The target was a discoidin domain-containing protein from Xanthomonas, possibly just one domain of it. The site was a stretch of β-strands and neighbouring loops, where a 67-residue minibinder laid a strand alongside one of the target's and rested a helix on adjacent hydrophobic side chains. Every structure and every effect on binding described here was computed, not measured.

Target sequence: MHSRLKNDDSIAAAVDGDRDTFWNAPDGSHHATLELQFKQPVTFDTALSMEWLNDGQLVQKYAVEVFRDGAWVKVAQAQAIGHMKIDHFPAVTASRVRLNILSSVDAAHIREFQLFNVGAAAAR

Starting binder: DDERLADMERLIRDGKARGLSVREVFVRFLERFAPRLTRRHAEYAERVFPEAFGGPVRFVILLRPPV

Predicted starting complex, target first:
Amino acid sequence: MHSRLKNDDSIAAAVDGDRDTFWNAPDGSHHATLELQFKQPVTFDTALSMEWLNDGQLVQKYAVEVFRDGAWVKVAQAQAIGHMKIDHFPAVTASRVRLNILSSVDAAHIREFQLFNVGAAAAR
Amino acid sequence: DDERLADMERLIRDGKARGLSVREVFVRFLERFAPRLTRRHAEYAERVFPEAFGGPVRFVILLRPPV
């Protein structure tokens, strides 16, 4: 099951919002994807996901993926999202990015999916 | 609003003063502020981080997915 969003703004855009709103994966699903499509490739090395926890922690496995050369490639994965999960990885550039919920006990509830480019080296 | 921006600046500059890397400070920033970030907050952080650390940080997307 699949939801797709388009965003042609590479600078962060957030809806100032209700703290209790969240995205539902389709009813009855145990896996789902949330895809972002950018008009221009974006470069990022950090992803943040947040689960809405009022119904408990539902995500059992997820990956952050980019579409490259005709296939989805995992750049990060883990076995829980919970309140907040931050994934770090070598910078990737892509125009299609997804949060792939590989396994959940019930339809997943995602509050946030955010991408950042922090850079490889700390400056002093 | 001004208090939140000041809190963000303090977190960033204090982290630099303590010798933390930009990545570690960015993680702490996200832990504190990411649930309620707005575009204005992200733009402010994109100014303060380079002032403290010398290199750019980009907030690529802050998506609260639609219902």
């Amino acid at each position: 099951m699949h939801s797709r969003l388009k965003n042609d703004d590479s600078i962060a855009a957030a809806v100032d919002g209700d703290r209790d709103t969240f995205w539902n994966a389709p009813d009855g699903s145990h896996h789902a994807t949330l895809e972002l499509q950018f008009k221009q490739p974006v470069t990022f090395d950090t992803a943040l996901s947040m689960e809405w926890l009022n119904d408990g922690q539902l995500v059992q496995k997820y990956a952050v993926e980019v579409f490259r050369d005709g296939a989805w490639v995992k750049v990060a994965q883990a076995q829980a999202i919970g309140h907040m999960k931050i994934d770090h990885f070598p910078a990737v550039t892509a125009s299609r990015v997804r949060l792939n919920i590989l396994s959940s006990v019930d339809a997943a509830h995602i509050r946030e999916f955010q991408l950042f480019n922090v850079g490889a080296a700390a400056a002093r | 609003d001004d208090e939140r921006l000041a809190d963000m600046e303090r977190l960033i500059r204090d982290g630099k003063a303590r010798g933390l890397s930009v990545r570690e400070v960015f993680v702490r920033f996200l832990e504190r502020f990411a649930p309620r970030l707005t575009r204005r907050h992200a733009e402010y952080a994109e100014r303060v981080f380079p002032e403290a650390f010398g290199g750019p940080v980009r907030f690529v997307i802050l998506l609260r997915p639609p219902v």

The first variant, L30R, was modelled as a far weaker binder than the starting design. Binder L30, in the second helix, had rested on target L48, I86 and F116, and with arginine there no reliable complex emerged. That greasy patch probably had no way to accommodate a charge.

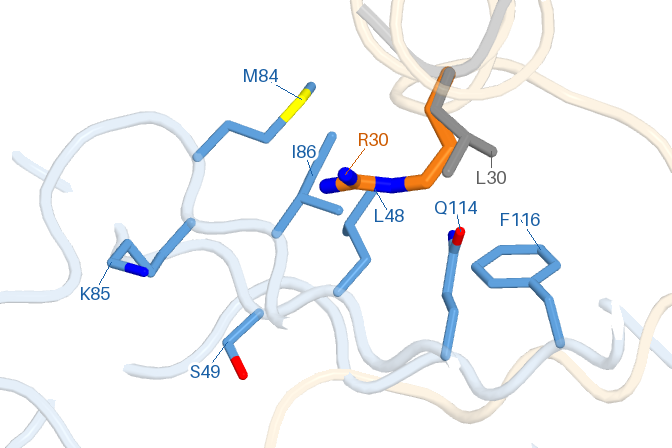
L30R overlaid on the earlier pose near target L48, I86 and F116, with the old side chain gray, the new one orange and target residues blue. Dashes in these pictures mark polar contacts in a single prediction; the text goes by what most predictions agree on, which may be fewer bonds.

Carrying K16M, L30H, G55A and I61V, the binder was predicted to bind far worse, again without a credible pose. Binder K16 and G55 had made no lasting contacts, while I61, in the strand, had lain against target N7, L36, F38, Q114 and L115. A polar histidine at 30 was a plausible culprit, but the mutations could not be separated.

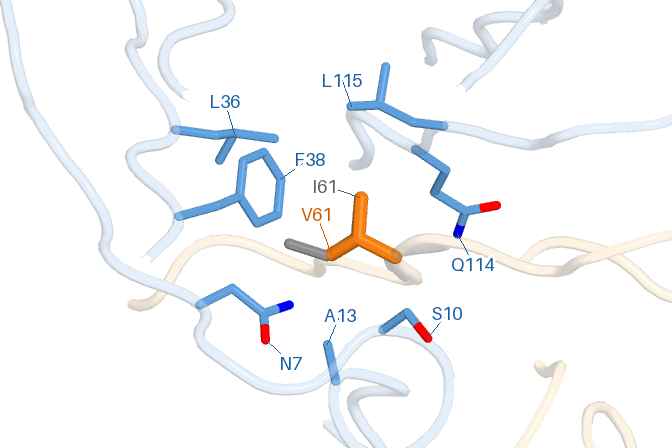
I61V near target N7, L36, F38 and L115.

Swapping in K16R, R23Q, F26V and R58K gave a far weaker predicted binder, which could not be placed with confidence. Binder R23 had formed a salt bridge with target D45 and hydrogen-bonded to H88, and binder F26 had covered target F116 and V118. Losing either the charge or the ring could have mattered. Binder R58 had held target N117 through its backbone, which lysine could in principle also do.

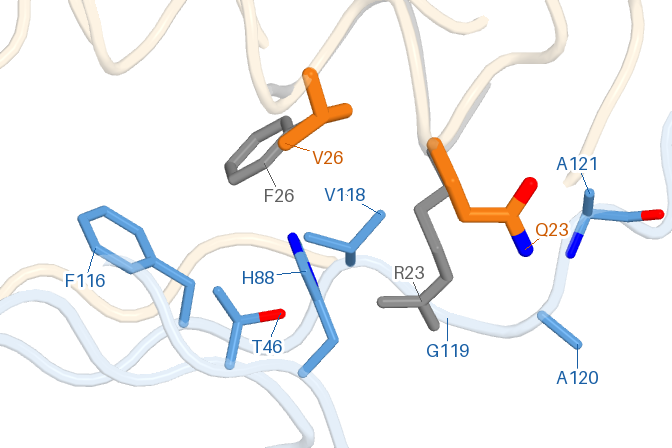
R23Q and F26V near target H88, F116 and V118.

When F26Y was introduced alone, the modelled complex was far weaker and had no dependable pose. Only a hydroxyl had been added to the ring lying on target F116 and V118, which suggested a spot too snug or too nonpolar for it.

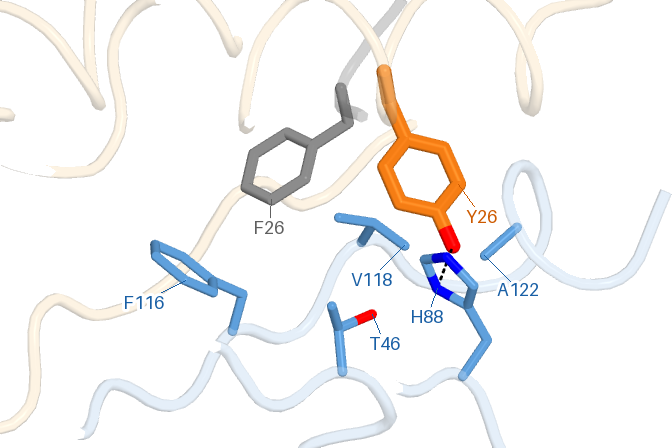
F26Y near target H88, F116 and V118.

Set against the starting design, R64I was inferior in predicted binding. Binder R64 had sat near the like charge of target R111 but formed a salt bridge with E112. Isoleucine touched target L5 and E112, yet the pose shifted, and hydrogen bonds from binder R23 to target H88 and binder A34 to target Q114 disappeared. A polar partner for E112 seemed worth more than relief from the repulsion.

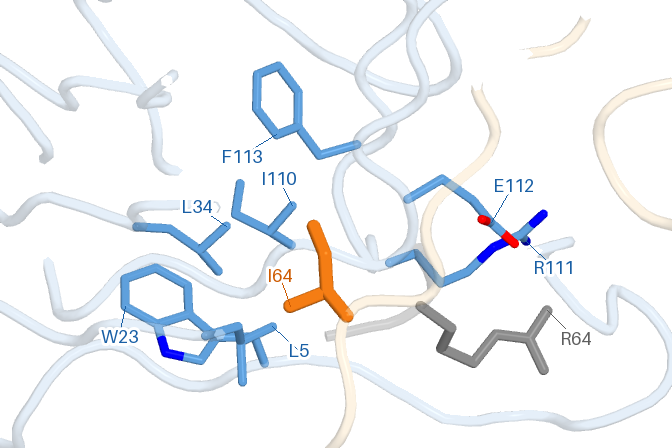
R64I near target L5, R111 and E112.

The F59Y variant came out of the modelling as a far weaker binder. Binder F59 had leaned on target F116 from the strand, and with tyrosine no convincing complex formed. As at 26, a hydroxyl was perhaps hard to bury near that ring.

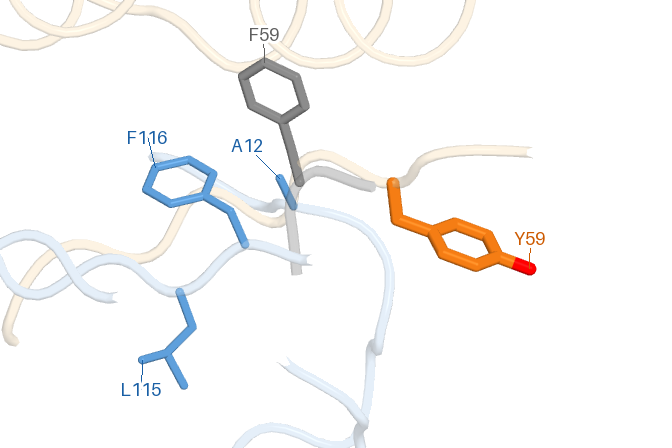
F59Y overlaid on the earlier pose near target A12, L115 and F116.

With L30W, F53Y, V60L and I61H, the binder was expected to bind far worse, and its position was unresolved. Binder F53 had only grazed target R124, but V60 had fitted against target V42, L115 and F116 while pairing with the L115 backbone. Larger side chains at 30 and 60, or a polar ring at 61, could each have disturbed the fit.

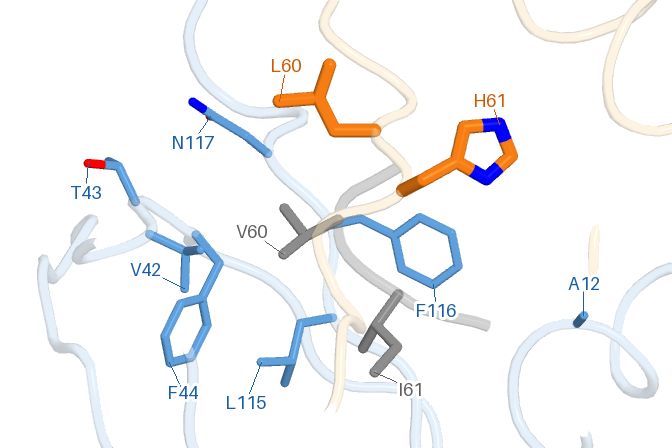
V60L and I61H near target V42, L115 and F116.

Substituting I61A left the binder a stronger predicted partner, and it became the best design so far. Alanine kept the backbone pairing with target L115 and contact with F38 and L115, but gave up N7, L36 and Q114. Binder A34 now reached target L48, and binder R39 and L62 reached target I11, although binder R23 stopped lying against target H88. The smaller side chain may have let the binder seat more comfortably.

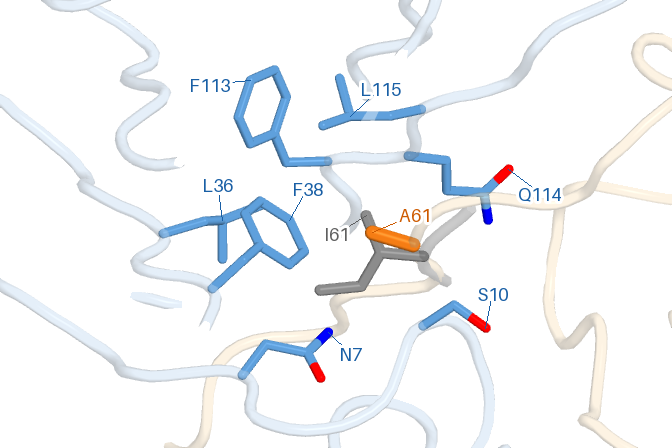
I61A near target L36, F38 and L115.

When P66N was added to that design, the computed complex was tighter, and this mutation too was carried forward. Proline, in the binder's tail, had touched target L5, whereas asparagine merely brushed target A14 and T21. Those contacts hardly explained the gain, but a more flexible tail may have allowed the new hydrogen bond between the backbone of binder R36 and target E112.

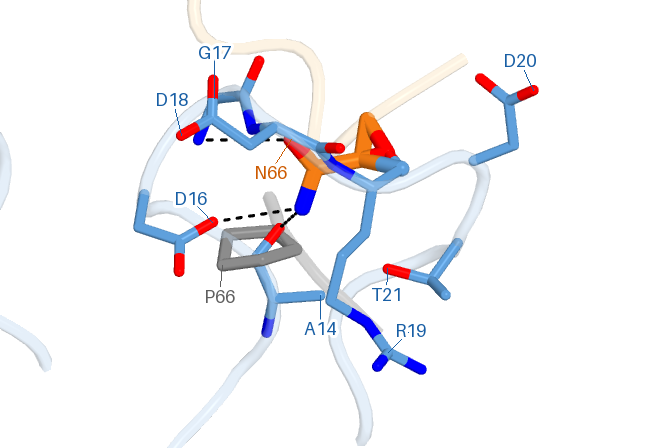
P66N near target A14 and T21, with the old binder overlaid on the new pose.

Against the best design so far, the combination of V22A, R23Y, P65G and N66R was far inferior in predicted binding. In the helix, A22 touched target A121 where valine had touched V118, and Y23 lay against target H88 without arginine's hydrogen bond. In the tail, G65 traded proline's contact with target W23 for backbone bonds to F22 and R111, while R66 bonded to the target F22 backbone but approached the positive R19. Binder A34 also lost target L48, and binder R36 lost target E112. No single mutation could be blamed.

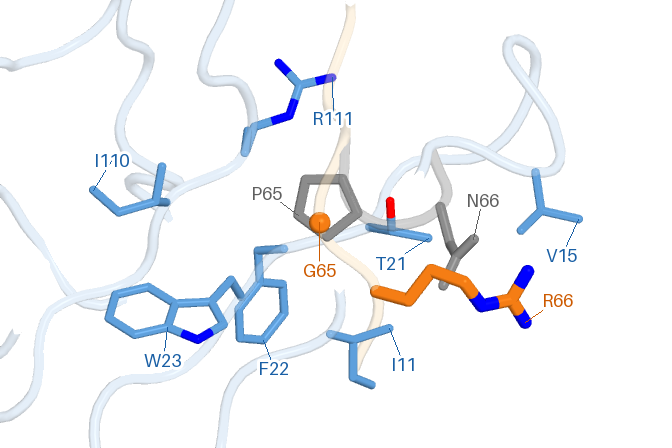
P65G and N66R near target F22, W23 and R111.

The L62N variant was modelled as a far weaker binder. Leucine had lain against target Q114, and asparagine hydrogen-bonded to it instead. However, binder A34 lost its hold on target Q114 and L48, and binder R36 its bond to target E112. The new polar contact apparently came at the expense of the binder's neighbouring loop.

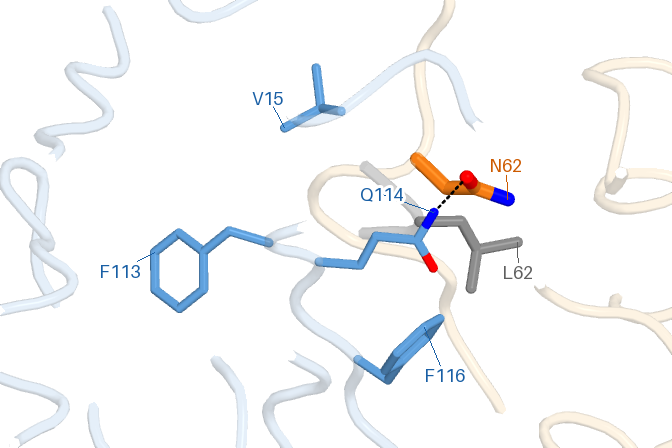
L62N near target F113, Q114 and F116.

Carrying D7E, V22P, N66K and V67Q, the binder was predicted to bind far worse. Binder position 7 stayed clear of the target, K66 only skimmed target T21, F22 and W23, and Q67 met target N24. Binder E31 gained contact with target M84, but P22 touched target R124 in place of V118. Proline may have distorted the helix, though its effect was not isolated.

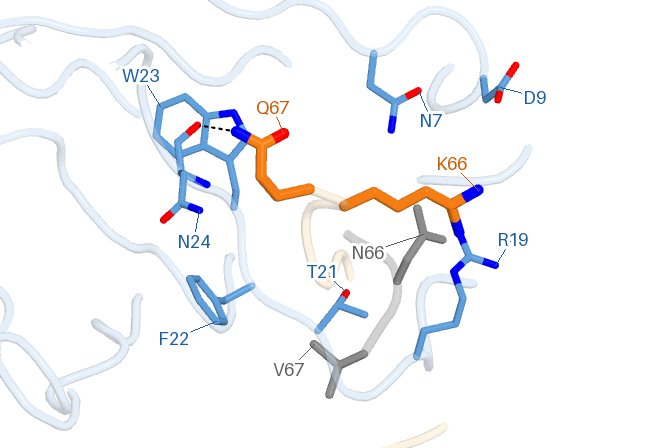
N66K and V67Q near target T21, W23 and N24, with the old binder overlaid on the new pose.

Swapping in L63Y, R64H, P65G and N66R produced a stronger predicted binder, which became the best design so far. Y63 kept leucine's contacts with target L34, L36 and F113, including the backbone pairing, and added L5 and W23. H64 hydrogen-bonded to target E112, G65 made backbone bonds to target T21, F22 and R111, and R66 rested on target V15. Glycine's flexibility plausibly extended the pairing while tyrosine took over proline's contact with target W23. Still, P65G and N66R had also appeared in a much poorer variant, so the credit belonged to the set.

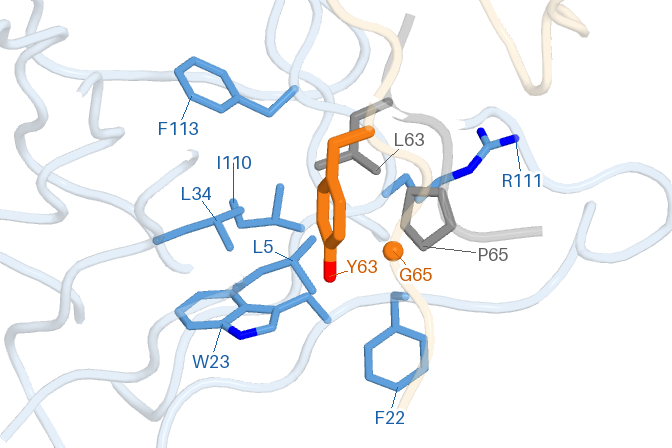
L63Y and P65G near target L5, F22, W23 and R111.

When E31D was introduced, the modelled complex was about as tight as before, and the mutation was not kept. Both acids only grazed target M84, so shortening the side chain probably cost little. A new salt bridge between binder R66 and target D16 brought no clear benefit.

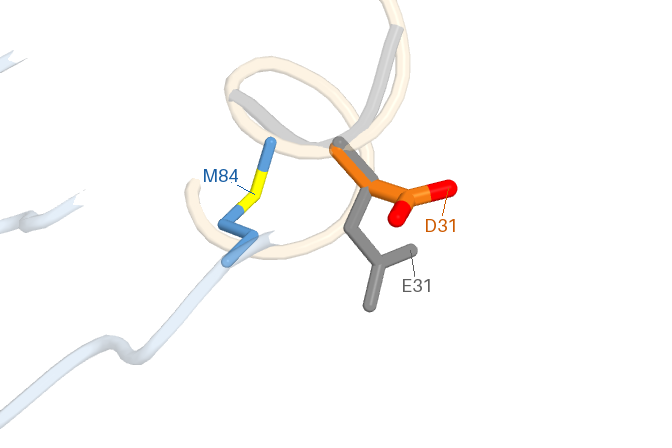
E31D near target M84.

Compared with the best design so far, a variant with F26V, A34Y, R36E and V60I was far inferior in predicted binding and had no trustworthy pose. It removed the ring from target F116 and V118, enlarged binder A34 beside target L48, and added bulk at binder V60. It also reversed the charge of binder R36, which had formed a salt bridge with target D20. Any of these could have been responsible.

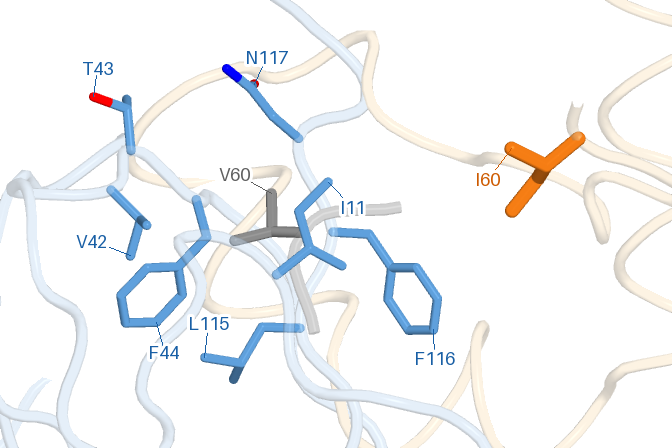
V60I overlaid on the earlier pose near target V42, L115 and F116.

The A34P variant was modelled as a weaker binder. Alanine had touched target L48 and bonded to Q114 through its backbone, whereas proline only brushed target M84. Binder P35 picked up target Q114 and E112 but lost M84, and binder R36 exchanged its bond to target E112 for one to T21. Proline, rigid and lacking an amide hydrogen, seemed to push the loop into a less favorable arrangement.

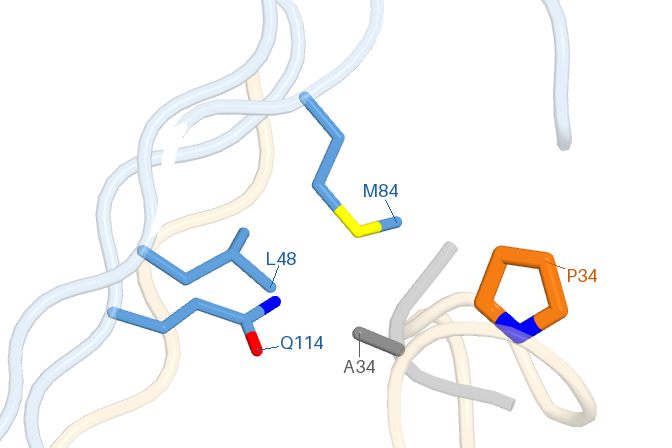
A34P near target L48, M84 and Q114.

The best design overall carried I61A, L63Y, R64H, P65G and P66R. It was predicted to bind far better than the start, with a confidently modelled interface.

Final binder: DDERLADMERLIRDGKARGLSVREVFVRFLERFAPRLTRRHAEYAERVFPEAFGGPVRFVALYHGRV

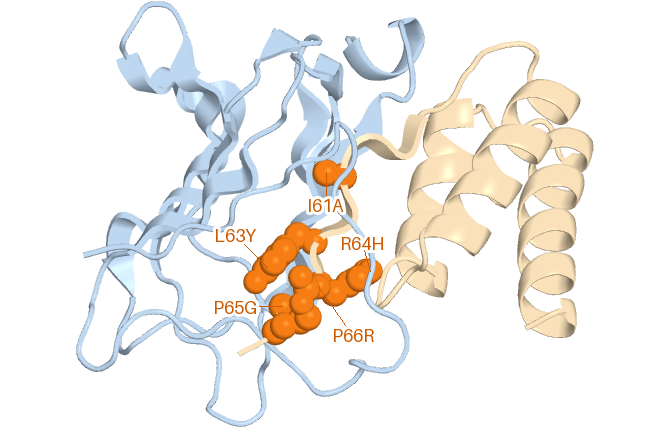
The final complex, with the target pale blue, the binder pale orange and side chains that differed from the start as orange spheres.

Overall, the predictions favored a binder whose residues 58 to 65 paired with the target backbone at N117, L115, F113, R111 and F22. Along that stretch they favored phenylalanine at 59, a small side chain at 61 and leucine at 62, with valine retained at 60. Tyrosine at 63, histidine at 64 facing target E112, glycine at 65 and arginine at 66 were favored as a group. The target's hydrophobic patch of L48, I86, F116 and V118 was best served by binder F26 and L30, while in the loop, binder A34 held target Q114 and binder R36 paired with target D20.

The predictions argued against a charge at binder position 30, hydroxyls on the rings at 26 and 59, asparagine at 62, isoleucine at 64 and proline at 34. Binder V22, R23, R36 and V60 were changed only alongside other residues, so the case for keeping them was less direct.